Designing a minibinder against an Acidobacteriota response regulator

The starting design is a helical minibinder of 63 residues that rests its first and third helices against a response regulator transcription factor from an Acidobacteriota bacterium. The target sequence may represent just one domain of that protein.

Target: MPVRILVADDHPVTRQGVKAILATRPDLEVCCEASDGAEALEGVLKYKPDIVVLDVSMPVMSGFTVAETIALMNLQVHVLLYTMYYSEHLLREAKRVGVQGYVSKTNAARELLQAIDRLVEGKTYFGGESSNTAAQNAGRRPLVL

Starting binder: SLRAVFRYFIRRAASENGDPEELVRVFEKVARRFARSENEEDRRLARFFIRILRLYVAYKRSQ

This is the structural model for those sequences.
């Protein structure tokens, strides 16, 4: 059975780019697309994806609000935030909300599939922090795609 | 606030206490007051939260 993924972003070009990356893997399936946070939350409940690739800056309901609601509902879905706006503050907020992954859009070609593989294994992936910390902590390194 | 009431009902539905269908009906009555608000955001939130709670209860029953 393929890993079923919901992609949520209010920019159609970005959604198409994510789908193109995922299409290189036959074990992954985009089961639903959403253009705002309300559609994302509805899609999670209707289509029951394994993973949500979730932009932070969406209209109607932000990606953080969607992630908080998913956690409150105790849903069986892994949340991967996928955003242009990397910062240490946003990373701390992502961890506070309890998401499983956080990846910058600028690193998508290298990190998106790696992050998905980690989430499928029940692990976490925090891109920028993981990369820097691993390099400083005795040779632990993220996989480069 | 409507957001706080919604969070309460979601927590109740996430537990195994109570009747999920009754929870939806009770929440709908409370949220209906906000659906007649002059504040457009309150009206949108009320409709959205009712829809989400109904979907969540259906989700729980399908598991």
């Amino acid at each position: 059975m393929p890993v079923r993924i919901l992609v949520a972003d209010d920019h159609p070009v970005t959604r198409q780019g994510v789908k193109a990356i995922l299409a290189t893997r036959p074990d992954l399936e985009v089961c639903c697309e959403a253009s705002d946070g309300a559609e994302a939350l509805e899609g999670v409940l209707k289509y029951k994806p394994d993973i949500v690739v979730l932009d932070v800056s969406m209209p109607v309901m932000s990606g953080f609000t969607v992630a908080e609601t998913i956690a409150l509902m105790n849903l069986q879905v892994h949340v991967l935030l996928y955003t242009m706006y990397y910062s240490e503050h946003l990373l701390r907020e992502a961890k506070r909300v309890g998401v499983q992954g956080y990846v910058s859009k600028t690193n998508a070609a290298r990190e998106l599939l790696q992050a998905i593989d980690r989430l499928v294994e029940g692990k976490t992936y925090f891109g920028g922090e993981s990369s820097n910390t691993a390099a400083q902590n005795a040779g632990r390194r993220p996989l480069v795609l | 606030s409507l957001r706080a009431v919604f969070r309460y009902f979601i927590r109740r539905a996430a537990s195994e206490n109570g009747d999920p269908e009754e929870l939806v009906r009770v929440f709908e009555k409370v949220a209906r007051r906000f659906a007649r608000s002059e504040n457009e955001e309150d009206r949108r939130l009320a409709r959205f939260f009712i829809r989400i709670l109904r979907l969540y209860v259906a989700y729980k029953r399908s598991q």

From the binder's first helix, Arg7 and Ile10 lean on target Leu72, with Ile10 also reaching Met73. Along the third, Phe48, Ile52, Leu55, Tyr56 and Tyr59 cover a largely hydrophobic surface that includes target Ala38, Leu41, Leu45, Met61, Met73 and Leu75. Binder Arg51 forms a salt bridge with target Glu42, while Tyr56 and Ser62 hydrogen-bond to the target's Met73 backbone and Lys48, respectively.

All structures and binding effects here come from computation rather than measurement. Each step makes substitutions in the reference, the best binder up to that point.

1. What happens with Ile10 to Tyr, Arg44 to Leu and Gln63 to Glu? Computed binding is about level, so the starting design remains the reference. Tyr10 gives up target Leu72 but hydrogen-bonds to the Met73 backbone, while Leu44 and Glu63 only graze the target. The binder shifts, gaining contacts with target Glu68 and Thr69 but losing the Tyr56 hydrogen bond, and these changes may cancel.

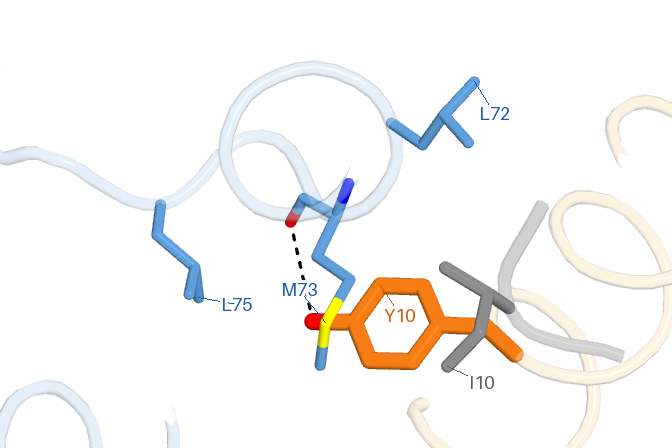
Ile10 to Tyr beside target Leu72, Met73 and Leu75, with the old side chain gray, the new one orange and target residues blue. In every panel, a dashed line is a polar contact in that particular model; the text goes by what most predictions agree on, which may be fewer bonds.

2. How does Arg51 to Met fare? The modelled interface deteriorates. Arginine lies against target Glu42 and pairs with its negative charge, whereas neutral methionine hardly reaches it. The lost salt bridge is the likely cost, and Arg51 stays.

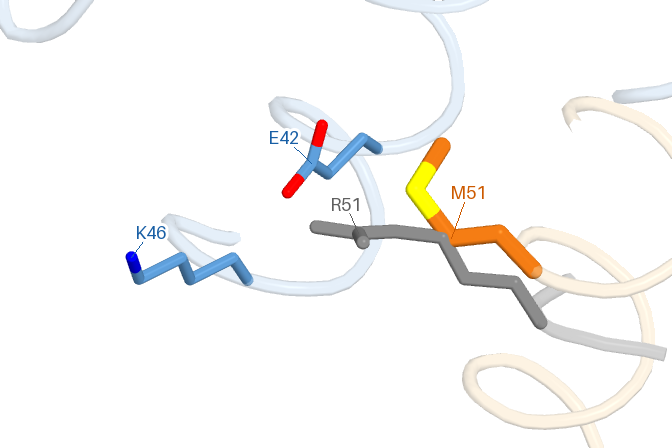
Arg51 to Met near target Glu42 and Lys46.

3. What follows from Ile10 to Leu, Tyr56 to Phe and Tyr59 to Arg? Computed binding goes down, and the binder can no longer be placed reliably. Phe56 lacks the hydroxyl that bonded to the target's Met73 backbone, and Arg59 brings positive charge to a site beside target Lys48. Either could matter, but the substitutions cannot be judged separately, and all are dropped.

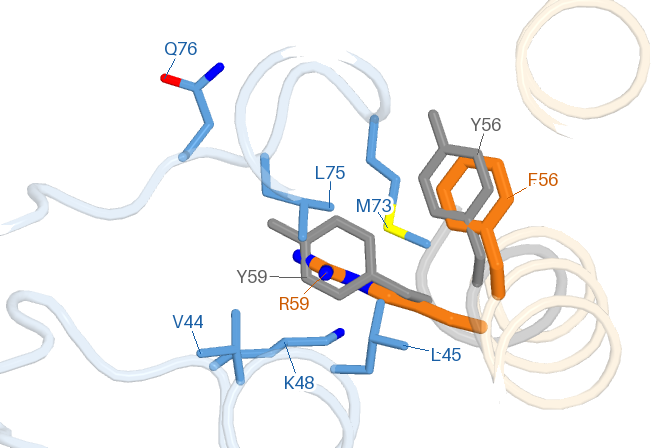
Tyr59 to Arg and Tyr56 to Phe, with target Leu45, Lys48, Met73 and Leu75.

4. And Arg3 to His with Ile10 to Met? The modelled interface deteriorates, leaving the reference as it is. His3 only brushes target Thr65, as arginine did. Met10 keeps target Met73 but lets go of Leu72, and Tyr56 loses its hydrogen bond, so the first helix offers nothing new to offset the losses.

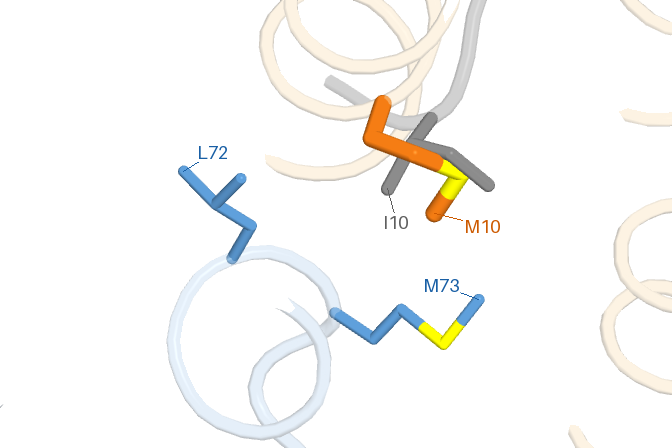
Ile10 to Met beside target Leu72 and Met73.

5. What do Phe6 to Val and Leu55 to Pro bring? Computed binding goes down, and neither is kept. Position 6 has no lasting target contact before or after. Pro55 retains target Leu45 but loses Glu42, against which binder Arg51 also stops packing. Proline cannot donate a helical backbone hydrogen bond, so it may disturb the third helix.

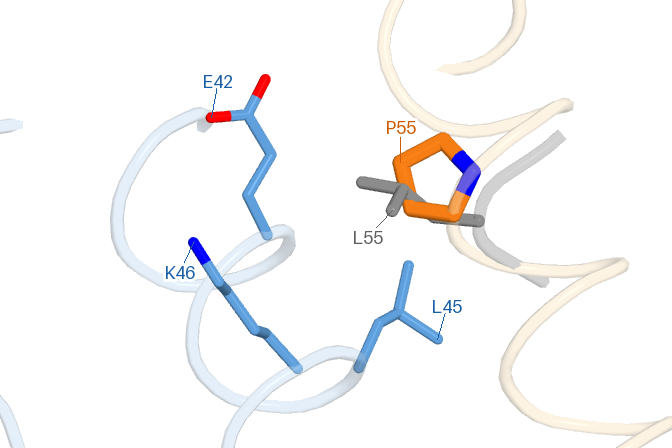
Leu55 to Pro with target Glu42, Leu45 and Lys46.

6. Where do Arg51 to Tyr and Tyr56 to Met lead? The modelled interface deteriorates sharply, with no trustworthy placement of the binder, and the pair is discarded. It removes both the charge facing target Glu42 and the ring lying across target Leu45, Met73 and Leu75. Losing these anchors together plausibly explains the size of the drop.

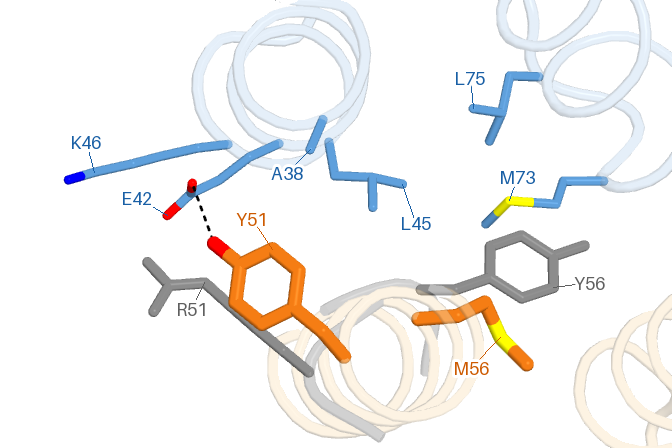
Tyr56 to Met and Arg51 to Tyr, with target Glu42, Leu45, Met73 and Leu75.

7. What about Arg3 to Trp? Computed binding goes up, and this design becomes the reference. Where arginine only skimmed target Thr65, tryptophan settles against both Thr65 and Met61. Its broad ring probably buries nonpolar surface that arginine left open. The gain comes even though Tyr56 loses its hydrogen bond to the target's Met73 backbone.

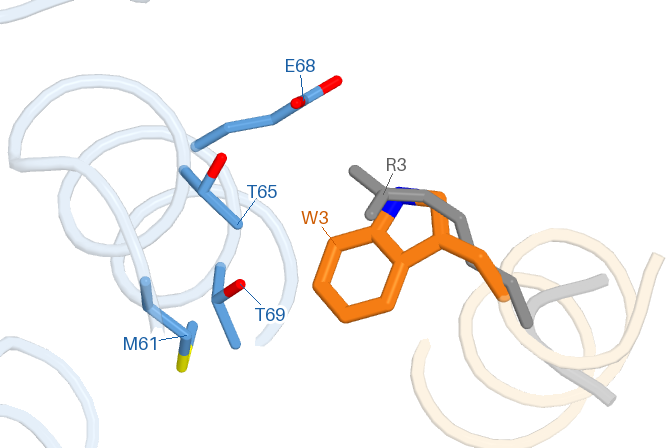
Arg3 to Trp with target Met61, Thr65, Glu68 and Thr69.

8. How does Tyr59 to Leu compare? The modelled interface deteriorates, so tyrosine stays. In the reference it spans target Leu45, Lys48 and Leu75 and hydrogen-bonds to the Gln76 backbone. Shorter leucine makes only glancing contact, and binder Tyr56 and Ser62 also lose hold of target Leu75 and Lys48, respectively. Hydrophobicity without reach seems insufficient here.

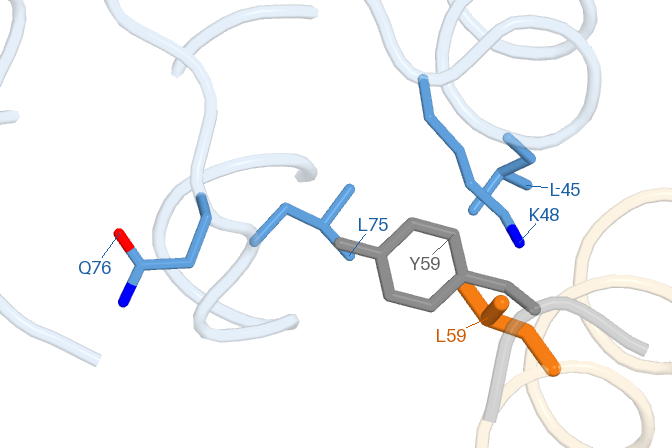
Tyr59 to Leu with target Leu45, Lys48, Leu75 and Gln76.

9. What comes of Trp3 to Met, Ile10 to Leu and Ser62 to Tyr? Computed binding goes down, and the reference stands. Each position surrenders something: Met3 loses target Met61, Leu10 loses target Leu72, and Tyr62 lacks serine's hydrogen bond to target Lys48. The Tyr56 hydrogen bond returns, but apparently does not compensate.

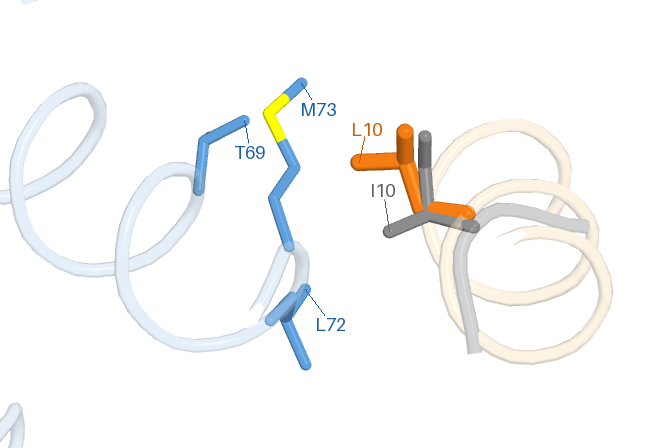
Ile10 to Leu near target Thr69, Leu72 and Met73.

10. What is the effect of Ile52 to Val with Leu55 to Tyr? Computed binding goes down steeply, and both are set aside. Ile52 meets target Leu41, Glu42 and Leu45, but the smaller valine reaches only Leu41. Tyr55 keeps leucine's partners and adds target Lys46. A gap at the centre of the interface may be responsible, though the bulkier neighbour could contribute.

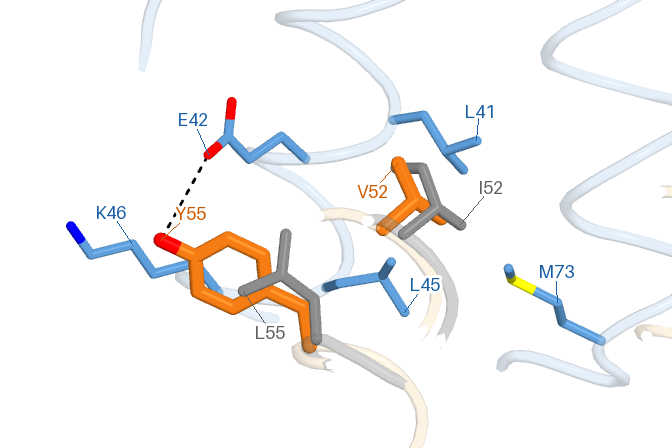
Ile52 to Val and Leu55 to Tyr, with target Leu41, Glu42, Leu45 and Lys46.

11. How does the design respond to Tyr56 to Lys? The modelled interface deteriorates greatly, and the binder's position becomes uncertain. Tyrosine sits among target Leu45, Met73 and Leu75, a greasy setting ill suited to a charged amine. Since this reference already lacks the Tyr56 hydrogen bond, lost ring packing or the added charge is the likelier cause. Tyr56 remains.

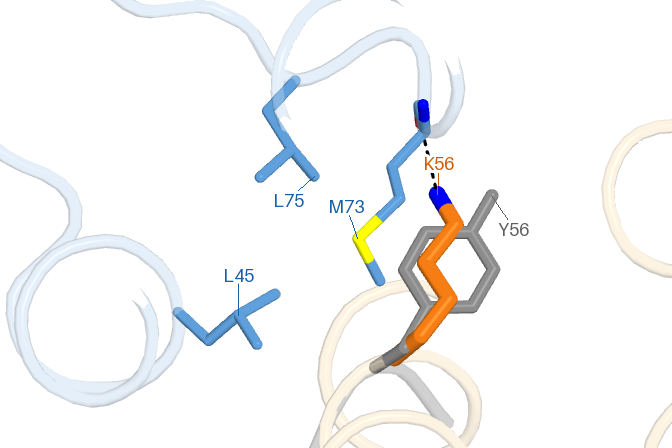
Tyr56 to Lys among target Leu45, Met73 and Leu75.

12. What results from Ser15 to Asn and Phe48 to His? The modelled interface improves, and both enter the reference. Position 15 stays clear of the target. His48 keeps phenylalanine's contact with target Ala38 and trades Met61 for a hydrogen bond to Glu42, while the Tyr56 hydrogen bond reappears. A polar ring may suit this acidic edge, although it is not tested alone.

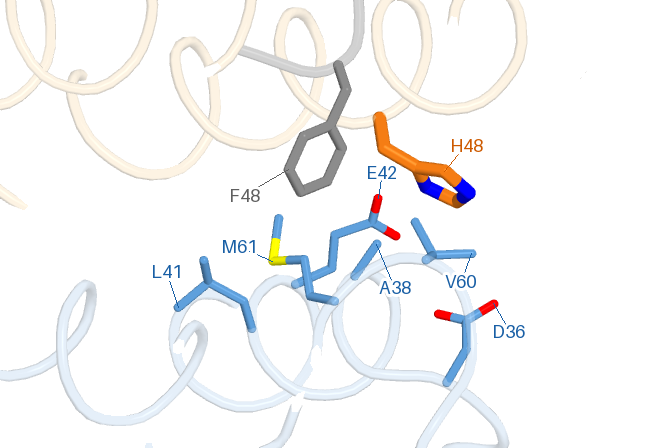
Phe48 to His with target Asp36, Ala38, Glu42 and Met61.

13. What of Arg44 to Met, Leu45 to Met and Phe49 to Tyr in the binder? Computed binding goes up, and all three are carried forward. Binder Met45 nestles against target Val60 and Met61, where leucine just grazed Val60. Tyr49 keeps the contact with target Met61, and Met44 sits away from the target. His48 gains target Val60 but loses its Glu42 hydrogen bond. Better coverage of this hydrophobic loop is a plausible reason, with the credit shared.

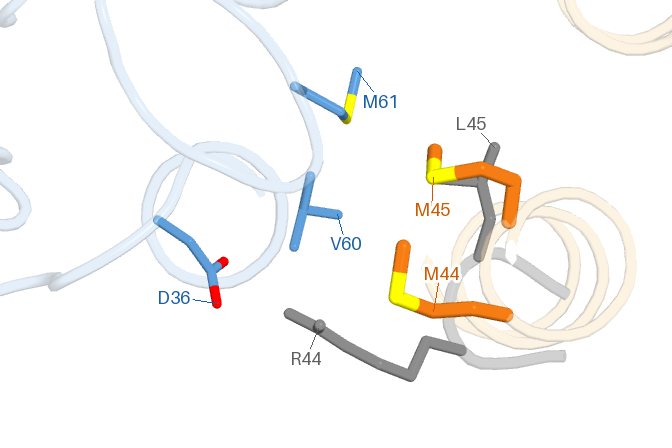
Binder Leu45 to Met and Arg44 to Met, near target Asp36, Val60 and Met61.

14. What happens with Ile10 to Trp, Ala14 to Tyr and Tyr56 to Val? Computed binding goes down heavily, no dependable arrangement emerges, and the reference holds. Large rings replace smaller side chains near target Leu72 and Met73, while valine removes tyrosine's ring and its bond to the Met73 backbone. Crowding is possible, but the result also fits the other replacements of Tyr56.

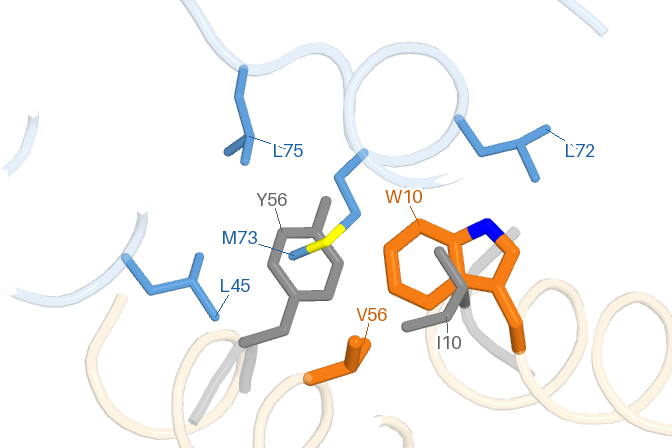
Tyr56 to Val and Ile10 to Trp, with target Leu45, Leu72, Met73 and Leu75.

15. How does binder Met45 to Phe turn out? The modelled interface deteriorates, so methionine is retained. Phenylalanine still meets target Val60 but misses Met61. Methionine's flexible chain may follow this loop more closely than a rigid ring can.

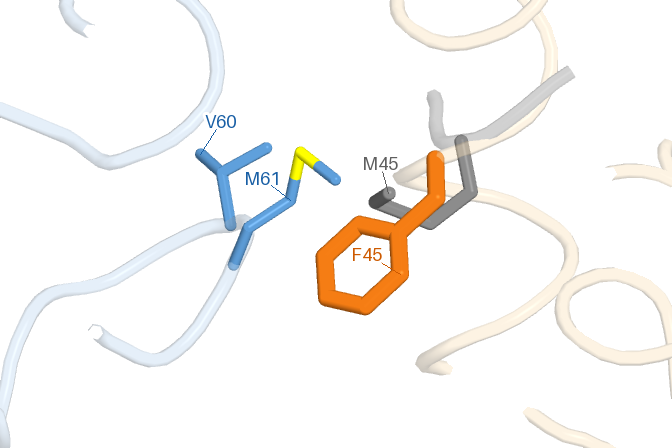
Binder Met45 to Phe beside target Val60 and Met61.

16. And binder Met45 to Tyr with Arg51 to His? Computed binding goes down, and neither is adopted. Tyr45 adds a hydrogen bond to the target's Val60 backbone but, like phenylalanine, misses Met61. His51 loses the salt bridge and scarcely meets target Glu42. Both changes echo earlier losses, so either may be at fault.

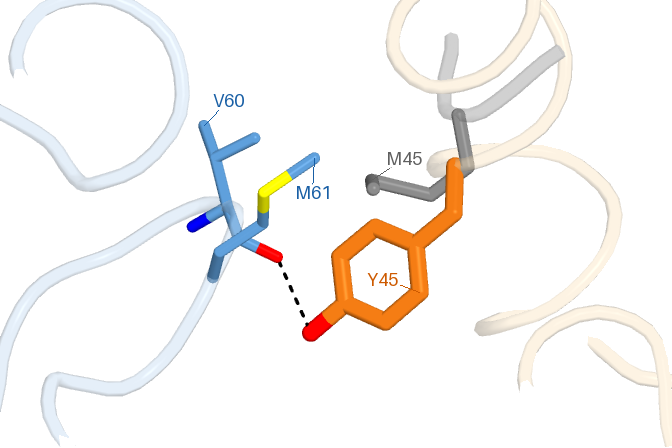
Binder Met45 to Tyr beside target Val60 and Met61.

17. What do Phe6 to Trp, Ile10 to Val and Glu38 to Arg do? The modelled interface is essentially unchanged, as is the reference. Binder Phe6 by now rests on target Thr69, and tryptophan does the same. Val10 preserves the contacts with target Leu72 and Met73, while binder position 38 lies in a loop off the interface. Similar contacts probably account for the similar result.

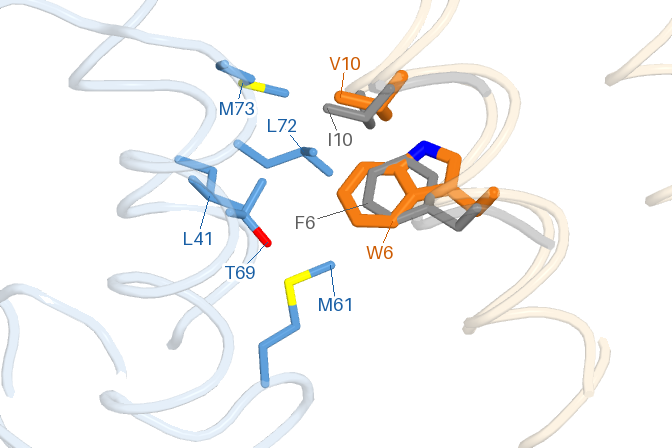
Ile10 to Val and Phe6 to Trp, with target Thr69, Leu72 and Met73.

18. What follows binder Glu41 to Asn? Computed binding holds about steady, and the substitution is not taken up. Neither side chain makes lasting contact with the target, which suggests that this negative charge matters little to the interface.

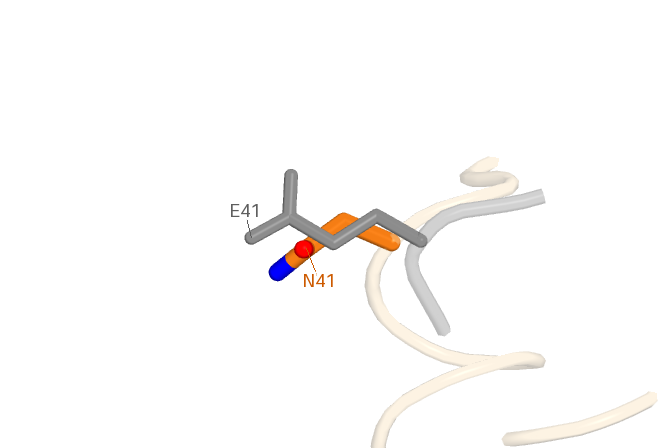
Binder Glu41 to Asn, with no target residue close enough to be drawn.

19. What comes of Ile10 to Ala, Ala14 to Arg and Gln63 to Ser? The modelled interface stays much the same, and the reference is kept. Even alanine at position 10 contacts target Leu72 and Met73. Arg14 turns a faint contact into packing against Met73 and a hydrogen bond to the Leu72 backbone, while Ser63 loses a marginal contact with target Lys48. Arginine's reach may make up for alanine's small size.

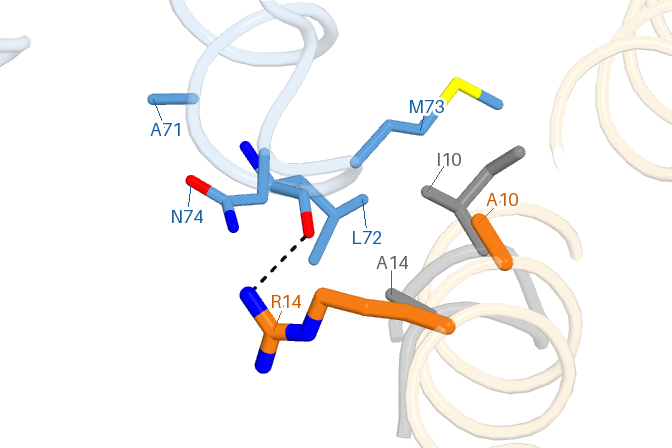
Ala14 to Arg and Ile10 to Ala, with target Ala71, Leu72, Met73 and Asn74.

The best design overall is the one from step 13, carrying Trp3, Asn15, Met44, Met45, His48 and Tyr49. Its computed binding is far above that of the starting design, and its interface is predicted with confidence.

Final binder: SLWAVFRYFIRRAANENGDPEELVRVFEKVARRFARSENEEDRMMARHYIRILRLYVAYKRSQ

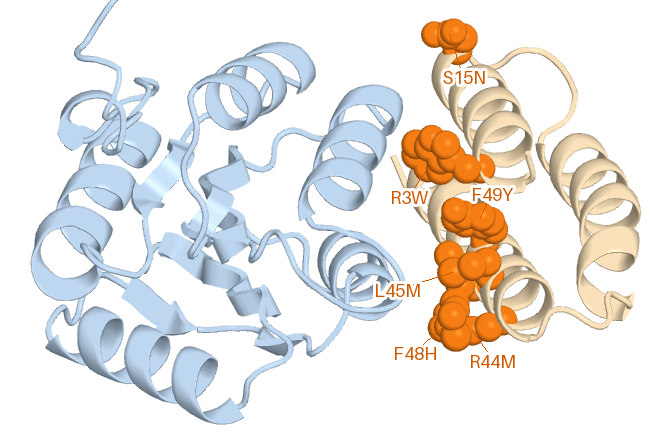
The final complex, with the target pale blue, the binder pale orange and side chains that differ from the start shown as orange spheres.

For this target, the predictions favor a well-filled hydrophobic centre along the binder's third helix. That means Ile52 against target Ala38, Leu41 and Met61, Leu55 beside target Glu42, and tyrosine rings at positions 56 and 59 covering target Leu45, Met73 and Leu75 between them. Positive charge belongs opposite the target's glutamates, with Arg51 pairing with Glu42 and Arg7 with Glu68.

Around that centre, they favor a broad ring at binder position 3, near target Thr65, and flexible methionine at position 45, against target Val60 and Met61. His48 and Tyr49 fit alongside, though their separate contributions are unknown. Position 10 accepts smaller nonpolar residues in the combinations tried, where contact with target Leu72 and Met73 survives.

The predictions argue against replacing Tyr56, especially with lysine, shortening Tyr59, removing the charge of Arg51, or putting an aromatic ring at binder position 45. Proline in the third helix and a smaller residue at position 52 also look risky, although each is seen only alongside another substitution.